Client: The target is the sporulation protein YqfC from Lachnospiraceae, possibly one domain of it: MQNGLEQAKNHIADSAQIPKDVSMGMPILTITGDSELCVENYRRILEYTSERIRIQTRTGYIKIDGNRLTIIYYSNDDMKIIGKIGTIEYQ

The starting design is a 66-residue minibinder: MIKIILDEKFKDKPEEYKEKLIKLLKENGLTVELFEIDEDDDNVYFQILAKDKNGEPALIQIKLKR

Here is the predicted structure of the unmutated complex.
Amino acid sequence: MQNGLEQAKNHIADSAQIPKDVSMGMPILTITGDSELCVENYRRILEYTSERIRIQTRTGYIKIDGNRLTIIYYSNDDMKIIGKIGTIEYQ
Amino acid sequence: MIKIILDEKFKDKPEEYKEKLIKLLKENGLTVELFEIDEDDDNVYFQILAKDKNGEPALIQIKLKR
């Protein structure tokens, strides 16, 4: 369950006084160990291989390098990646 | 440009990881606006609000199993 993450997410956005229209669309990366990554507020998938996934967000691009990367779930604006995550690069 | 390197051993040393992560983020041009560490019985959580060079915010959440 991600109750602690959701509460911290709301608290952090409020504490930083980020305008709601900015915070509602910002990319959110939730990394569990080195094996799972959830991306919220993505726009589209630019590249998908077992070693690299590249994602476009409202504000830029995210590159994930690793091994045996698989997108096991995605929706309009959320996705979950599993595998061995080596690096995550914000562009 | 940020490369985040994940290492499960930091679940037992969360303050050490916080310091390393802040340094890494600053060296790569990100401004850390807030960095919080939370824990429950099952996990250690790192919550990072950062802004890129264009001032655009991103939220990075790292969850390590105990």
């Amino acid at each position: 369950m991600q109750n602690g993450l959701e509460q911290a997410k709301n608290h952090i956005a409020d504490s930083a006084q980020i305008p709601k229209d900015v915070s509602m669309g910002m990319p959110i990366l939730t990394i569990t160990g080195d094996s799972e990554l959830c991306v919220e507020n993505y726009r589209r998938i630019l590249e998908y291989t077992s070693e690299r996934i590249r994602i476009q967000t409202r504000t830029g691009y995210i590159k994930i390098d690793g091994n045996r990367l698989t997108i096991i779930y995605y929706s309009n604006d959320d996705m979950k990646i599993i595998g061995k995550i080596g690096t995550i690069e914000y562009q | 440009m940020i490369k985040i390197i994940l290492d499960e051993k930091f679940k037992d040393k969360p303050e050490e990881y916080k310091e390393k992560l802040i340094k890494l983020l600053k060296e790569n041009g990100l401004t850390v606006e807030l960095f919080e560490i939370d824990e429950d019985d099952d996990n250690v959580y790192f919550q990072i609000l950062a802004k890129d060079k264009n001032g655009e915010p991103a939220l990075i959440q790292i969850k390590l199993k105990r």

How does it sit?

Consultant: Every structure and binding effect here is computed, so treat each as a plausible guess rather than a measurement. The binder's third strand pairs with a target strand through backbone hydrogen bonds from binder Leu59, Gln61 and Lys63. Its first two strands meet the helix around target Ile12, and its N-terminal loop runs beside target Ile88 to Tyr90.

Client: Call the best binder so far the parent sequence. What comes of changing its Met1 to Tyr, Ile4 to Met and Gln61 to Trp?

Consultant: Predicted affinity is lower. Binder Met1 originally touches target Glu89, while Ile4 and Gln61 hydrogen-bond to target Ile88 and Thr30. Tryptophan may crowd the paired strands, but the variant cannot be placed reliably.

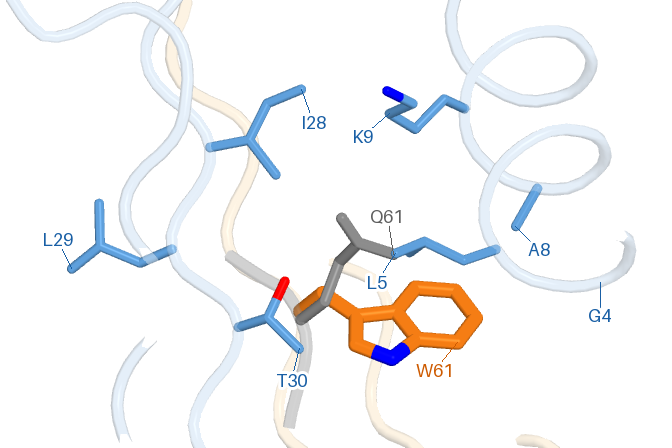
Binder Gln61 to Trp near target Leu5 and Thr30, with the old side chain gray, the new orange and target residues blue. Dashes in these pictures mark polar contacts in a single prediction; the text follows the consensus of the predictions, so the two can differ.

Client: And Met1 to Arg with Leu34 to Gln?

Consultant: The pair is predicted to be neutral. Binder Arg1 gains a salt bridge to target Glu89. On the first strand, Gln34 hydrogen-bonds to the backbone of target Ala16 but loses target Ile12 and Ser15, so gains and losses may cancel.

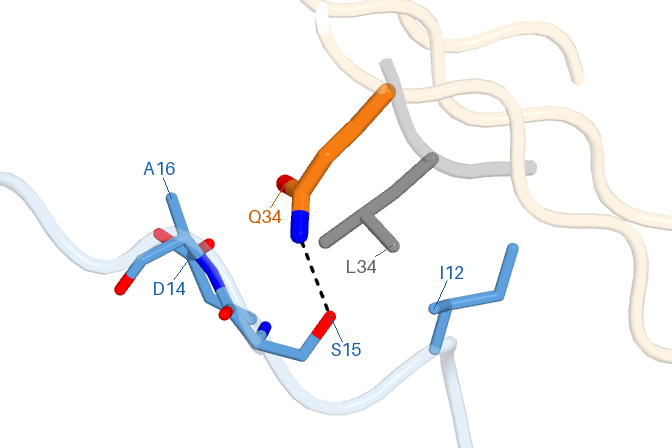
Binder Leu34 to Gln near target Ile12 and Ala16.

Client: What about Glu8 to Asp with Leu34 to Phe?

Consultant: Predicted affinity is about unchanged. Binder Phe34 keeps leucine's contacts with target Ile12 and Ser15, though not Ala16. In the loop, Asp8 brings a like charge near target Asp34.

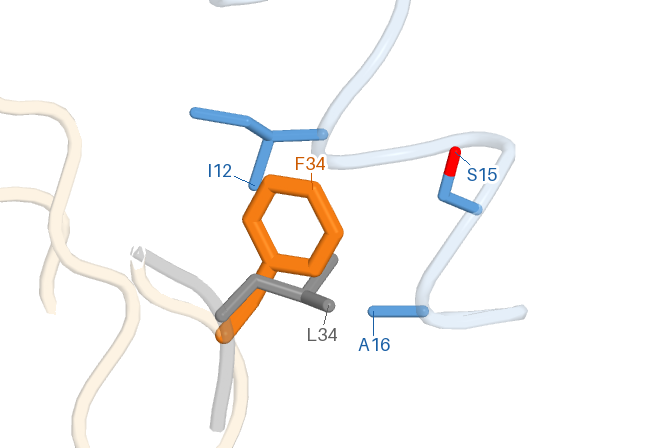
Binder Leu34 to Phe near target Ile12 and Ser15.

Client: Glu56 to His and Ile60 to Ser?

Consultant: This trial is predicted to be severely damaging, and leaves the binder's position uncertain. In the parent sequence's third strand, Glu56 meets target Thr59, and Ile60 only grazes target Leu29 and Ile31. Those modest contacts don't explain so large a loss.

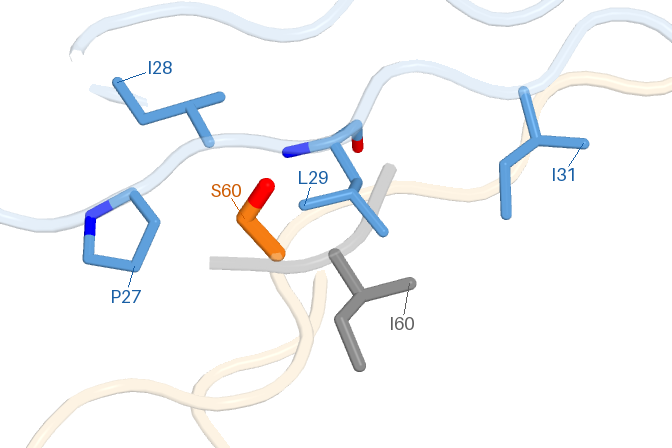
Binder Ile60 to Ser, overlaid on the earlier pose, near target Leu29 and Ile31.

Client: How do Asp38 to Glu and Gln61 to Asp fare?

Consultant: The modelled interaction gets weaker, with no dependable arrangement. Binder Asp38 has no steady partner, so suspicion falls on position 61, where a short, charged aspartate may not reproduce glutamine's contacts with target Leu5 and Thr30.

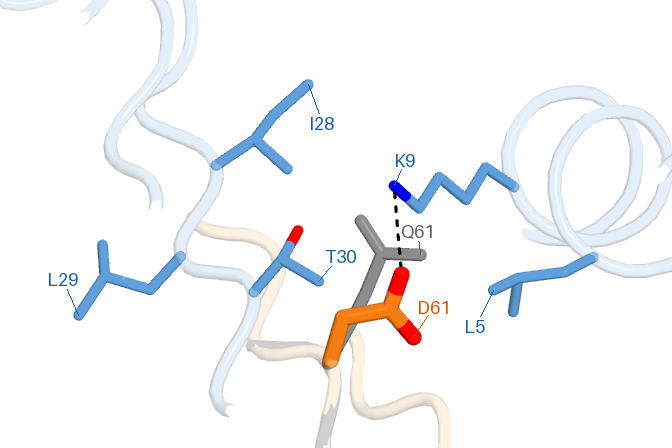
Binder Gln61 to Asp near target Leu5 and Thr30.

Client: Met1 to Tyr, Leu59 to His and Leu64 to Pro?

Consultant: They are predicted to destabilize the complex greatly. Binder Leu59 normally nestles among target Lys9, Ile12, Met26 and Ile28, a largely greasy site that may disfavor histidine. Proline could also distort the third strand, though the new contacts are unclear.

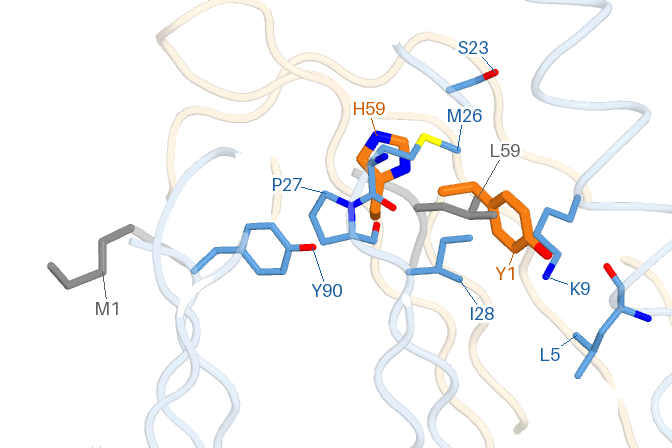
Binder Leu59 to His and Met1 to Tyr, overlaid on the earlier pose, with target Met26, Ile28 and Tyr90.

Client: Glu36 to Trp, Pro57 to Val and Gln61 to Met?

Consultant: The set is predicted to be deleterious. It replaces hydrogen-bond partners of target His11 and Thr30, plus the proline resting against target Val22 and Met26. No trustworthy structure emerges, and no single substitution can be blamed.

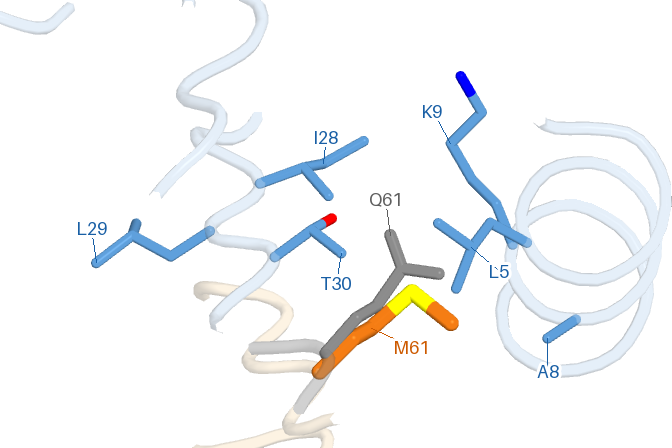
Binder Gln61 to Met near target Leu5 and Thr30.

Client: What of Leu59 to Trp with Lys63 to Ser?

Consultant: Predicted affinity is far lower, and the placement is unresolved. Tryptophan may be too bulky for leucine's site between target Ile12 and Ile28, while serine offers less surface than binder Lys63 lays against target Thr32.

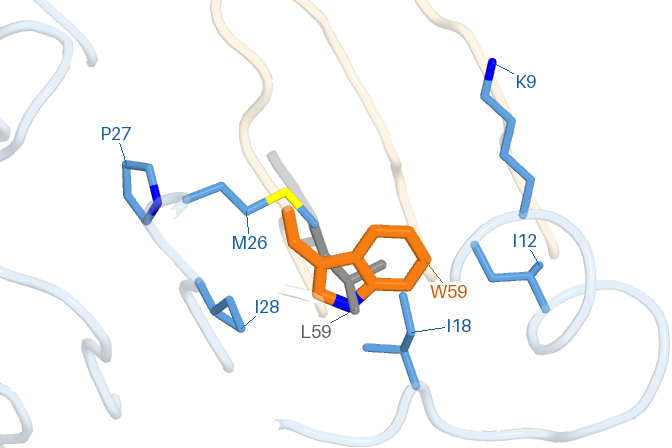
Binder Leu59 to Trp near target Ile12, Met26 and Ile28.

Client: Ile2 to Phe and Leu6 to Phe?

Consultant: These loop substitutions are predicted to be tolerated, without gain. Binder Phe2 leans on target Tyr90 but loses the backbone bond to it. Phe6 keeps target Ile31 and Asp34, exchanging target Ile85 for Gly33.

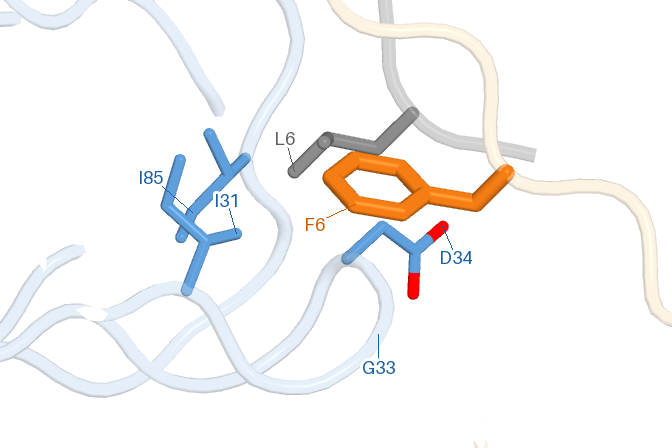
Binder Leu6 to Phe near target Ile31 and Asp34.

Client: Ile5 to Ala, Ile60 to Thr and Leu64 to Val?

Consultant: The modelled interaction gets much weaker, with no settled placement. These binder residues originally touch the target lightly at most, so contacts don't explain it. Trimming their hydrophobic side chains might undermine the binder's own fold.

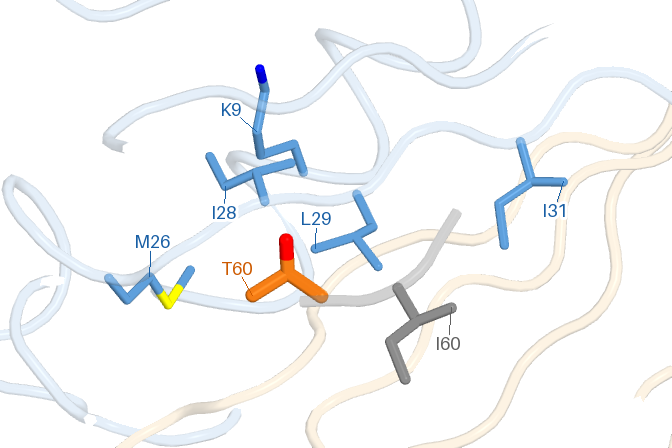
Binder Ile60 to Thr, overlaid on the earlier pose, near target Leu29 and Ile31.

Client: How about Glu36 to Asn, Pro57 to Phe and Gln61 to Lys?

Consultant: This trial is predicted to be neutral. Hydrogen bonds to target His11 and Thr30 disappear, but binder Lys61 preserves the strand pairing. Phe57 keeps target Val22 and trades target Met26 for Ile18.

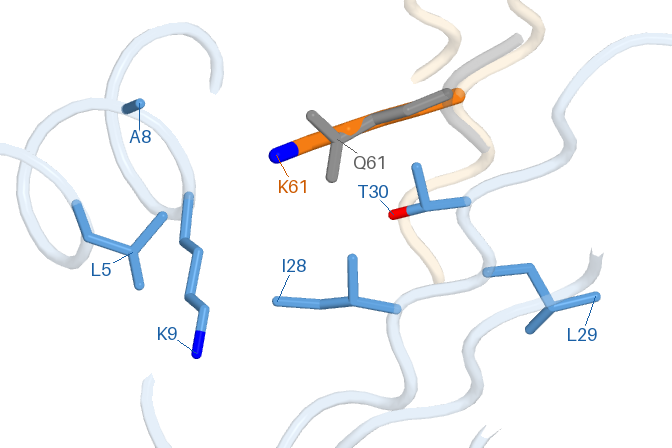
Binder Gln61 to Lys near target Leu29 and Thr30.

Client: Gln47 to Leu with Leu59 to Asp?

Consultant: That is predicted to be strongly deleterious. Binder Gln47, on the second strand, ordinarily meets target Ala8 and Ile12. The variant's contacts are uncertain, but burying a charge in Leu59's hydrophobic site is the likelier problem.

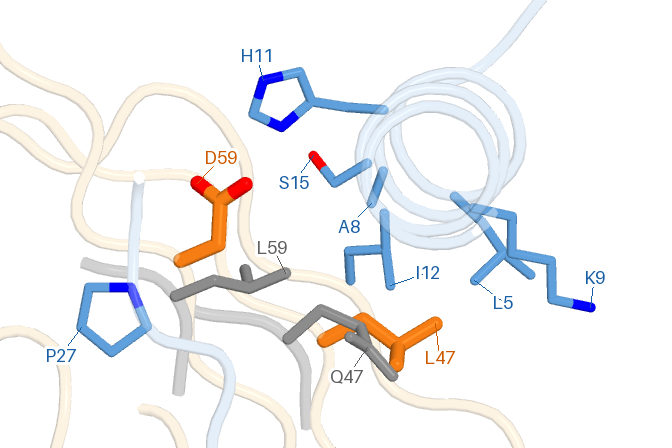
Binder Leu59 to Asp and Gln47 to Leu near target Ala8, Lys9 and Ile12.

Client: Glu8 to Ala and Ile60 to Val?

Consultant: Predicted affinity is lower, with no reliable docking. Binder Glu8 lacks a steady target contact, and valine is just one carbon smaller than isoleucine. Position 60 may need both size and hydrophobicity, although it never changes alone.

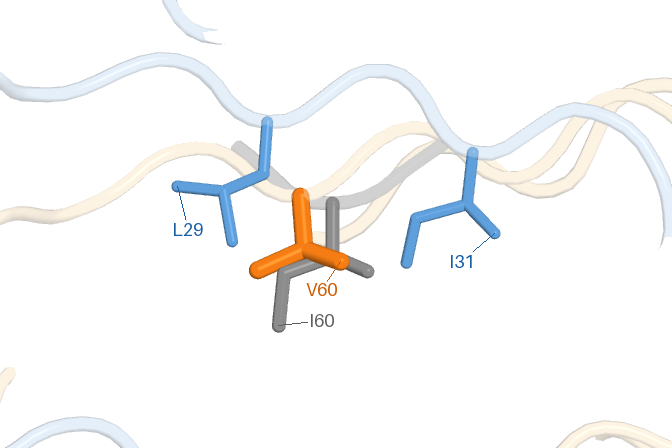
Binder Ile60 to Val near target Leu29 and Ile31.

Client: Ile2 to Met, Gln47 to Trp and Leu49 to Met?

Consultant: They are predicted to destabilize the complex severely. Binder Gln47 and Leu49 both lie against target Ile12, with Leu49 also reaching target Ile18 and Met26. Larger groups might overfill this region, but the new geometry is undetermined.

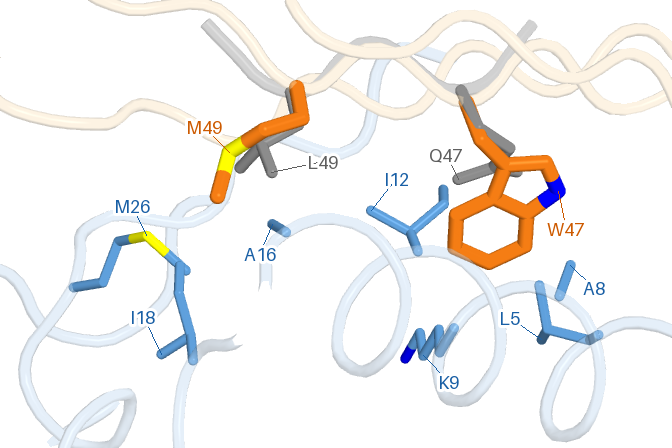
Binder Gln47 to Trp and Leu49 to Met near target Ile12, Ile18 and Met26.

Client: Lys3 to Arg and Ala58 to Leu?

Consultant: The pair is predicted to be advantageous, and both enter the parent sequence. Binder Arg3 stays against target Glu89, and third-strand Leu58 against target Tyr90. Leucine may cover that aromatic ring better, while arginine keeps a positive charge beside the glutamate. Either could contribute.

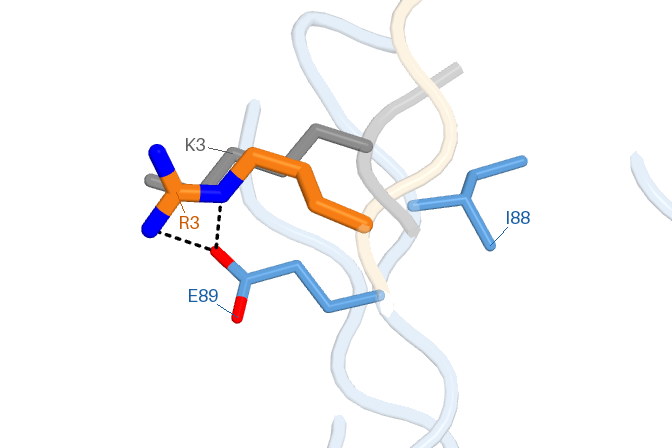
Binder Lys3 to Arg near target Ile88 and Glu89.

Client: From there, Ile4 to Tyr, Gln61 to Val and Ile62 to Gly?

Consultant: They are predicted to be tolerated, but are not kept. Binder Tyr4 loses the backbone bond to target Ile88, and Gly62 gives up most contact with target Ile31. Val61 maintains strand pairing and touches target Leu5 instead of Thr30, perhaps compensating.

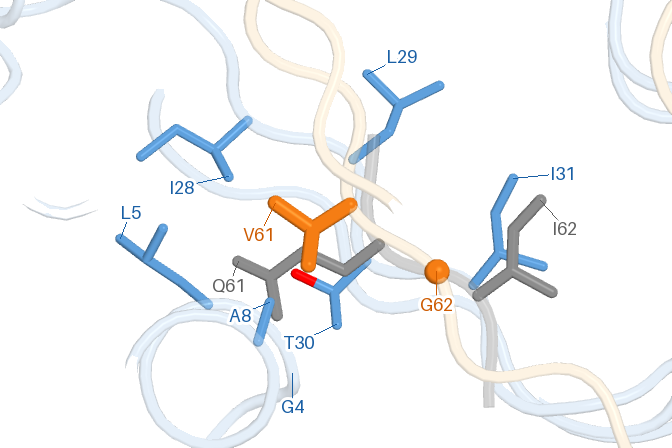
Binder Gln61 to Val and Ile62 to Gly near target Leu5 and Ile31.

Client: Phe46 to Tyr with Gln61 to Lys?

Consultant: Predicted affinity is higher, so both carry forward. Local contacts don't explain it: second-strand position 46 still has no steady target partner, and Lys61 keeps glutamine's contacts. Elsewhere, binder Glu33 gains a salt bridge to target Lys9 and binder Ile4 reaches target Ile31, which may help.

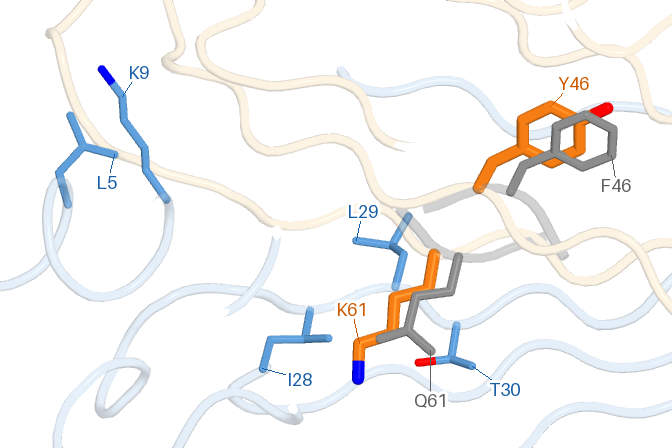
Binder Gln61 to Lys and Phe46 to Tyr, with target Lys9, Leu29 and Thr30.

Client: Leu6 to His, Glu56 to Asn and Lys65 to Arg?

Consultant: The modelled interaction gets stronger, and all three are kept. Yet binder His6 loses target Ile31 and Ile85, Asn56 retains target Thr59 but drops a salt bridge to target Arg58, and position 65 still lacks a steady partner. The gain may come from a shift of the binder, which moves Ile2's backbone bond from target Tyr90 to Ile88 and brings binder Leu58 against target Pro27.

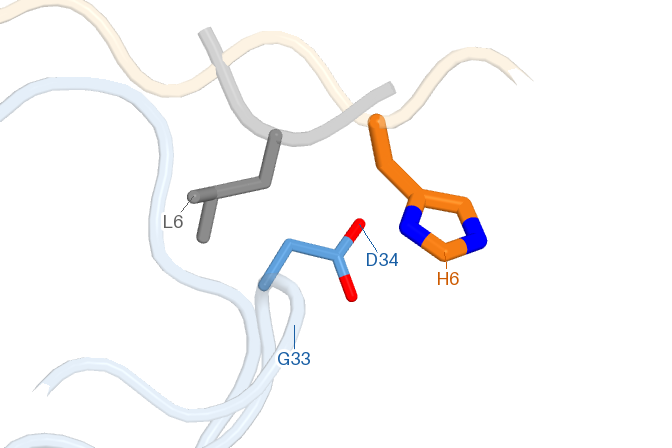
Binder Leu6 to His near target Gly33 and Asp34, with the old binder overlaid on the new pose.

Client: Which design is best overall?

Consultant: The one carrying Arg3, His6, Tyr46, Asn56, Leu58, Lys61 and Arg65. Its predicted affinity is far higher than the starting design's, and its interface is modelled with confidence. Its sequence is: MIRIIHDEKFKDKPEEYKEKLIKLLKENGLTVELFEIDEDDDNVYYQILAKDKNGNPLLIKIKLRR

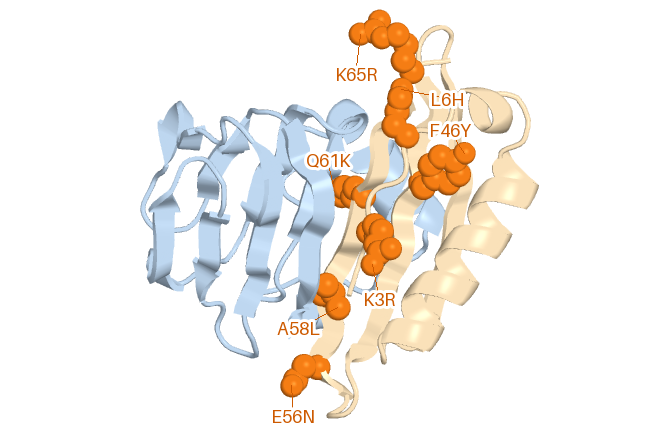
The final complex, with the target pale blue, the binder pale orange and side chains differing from the start as orange spheres.

Client: So what does this target want from a binder?

Consultant: The predictions favor a strand whose positions 59, 61 and 63 pair with the backbone from target Pro27 to Gly33. They favor medium-sized hydrophobic side chains along it: Leu59 against target Met26 and Ile28, Leu58 against target Pro27 and Tyr90, and isoleucine at 60. Binder Gln47 and Leu49 cover target Ile12 and Met26, while the N-terminal loop follows target Thr87 to Glu89. Position 61 accepts glutamine, lysine or valine.

They disfavor designs with polar or oversized residues at 59, smaller ones at 60, proline in the pairing strand, leucine or tryptophan at 47, or tryptophan, aspartate or methionine at 61. Because every trial combines substitutions, these preferences remain inferences.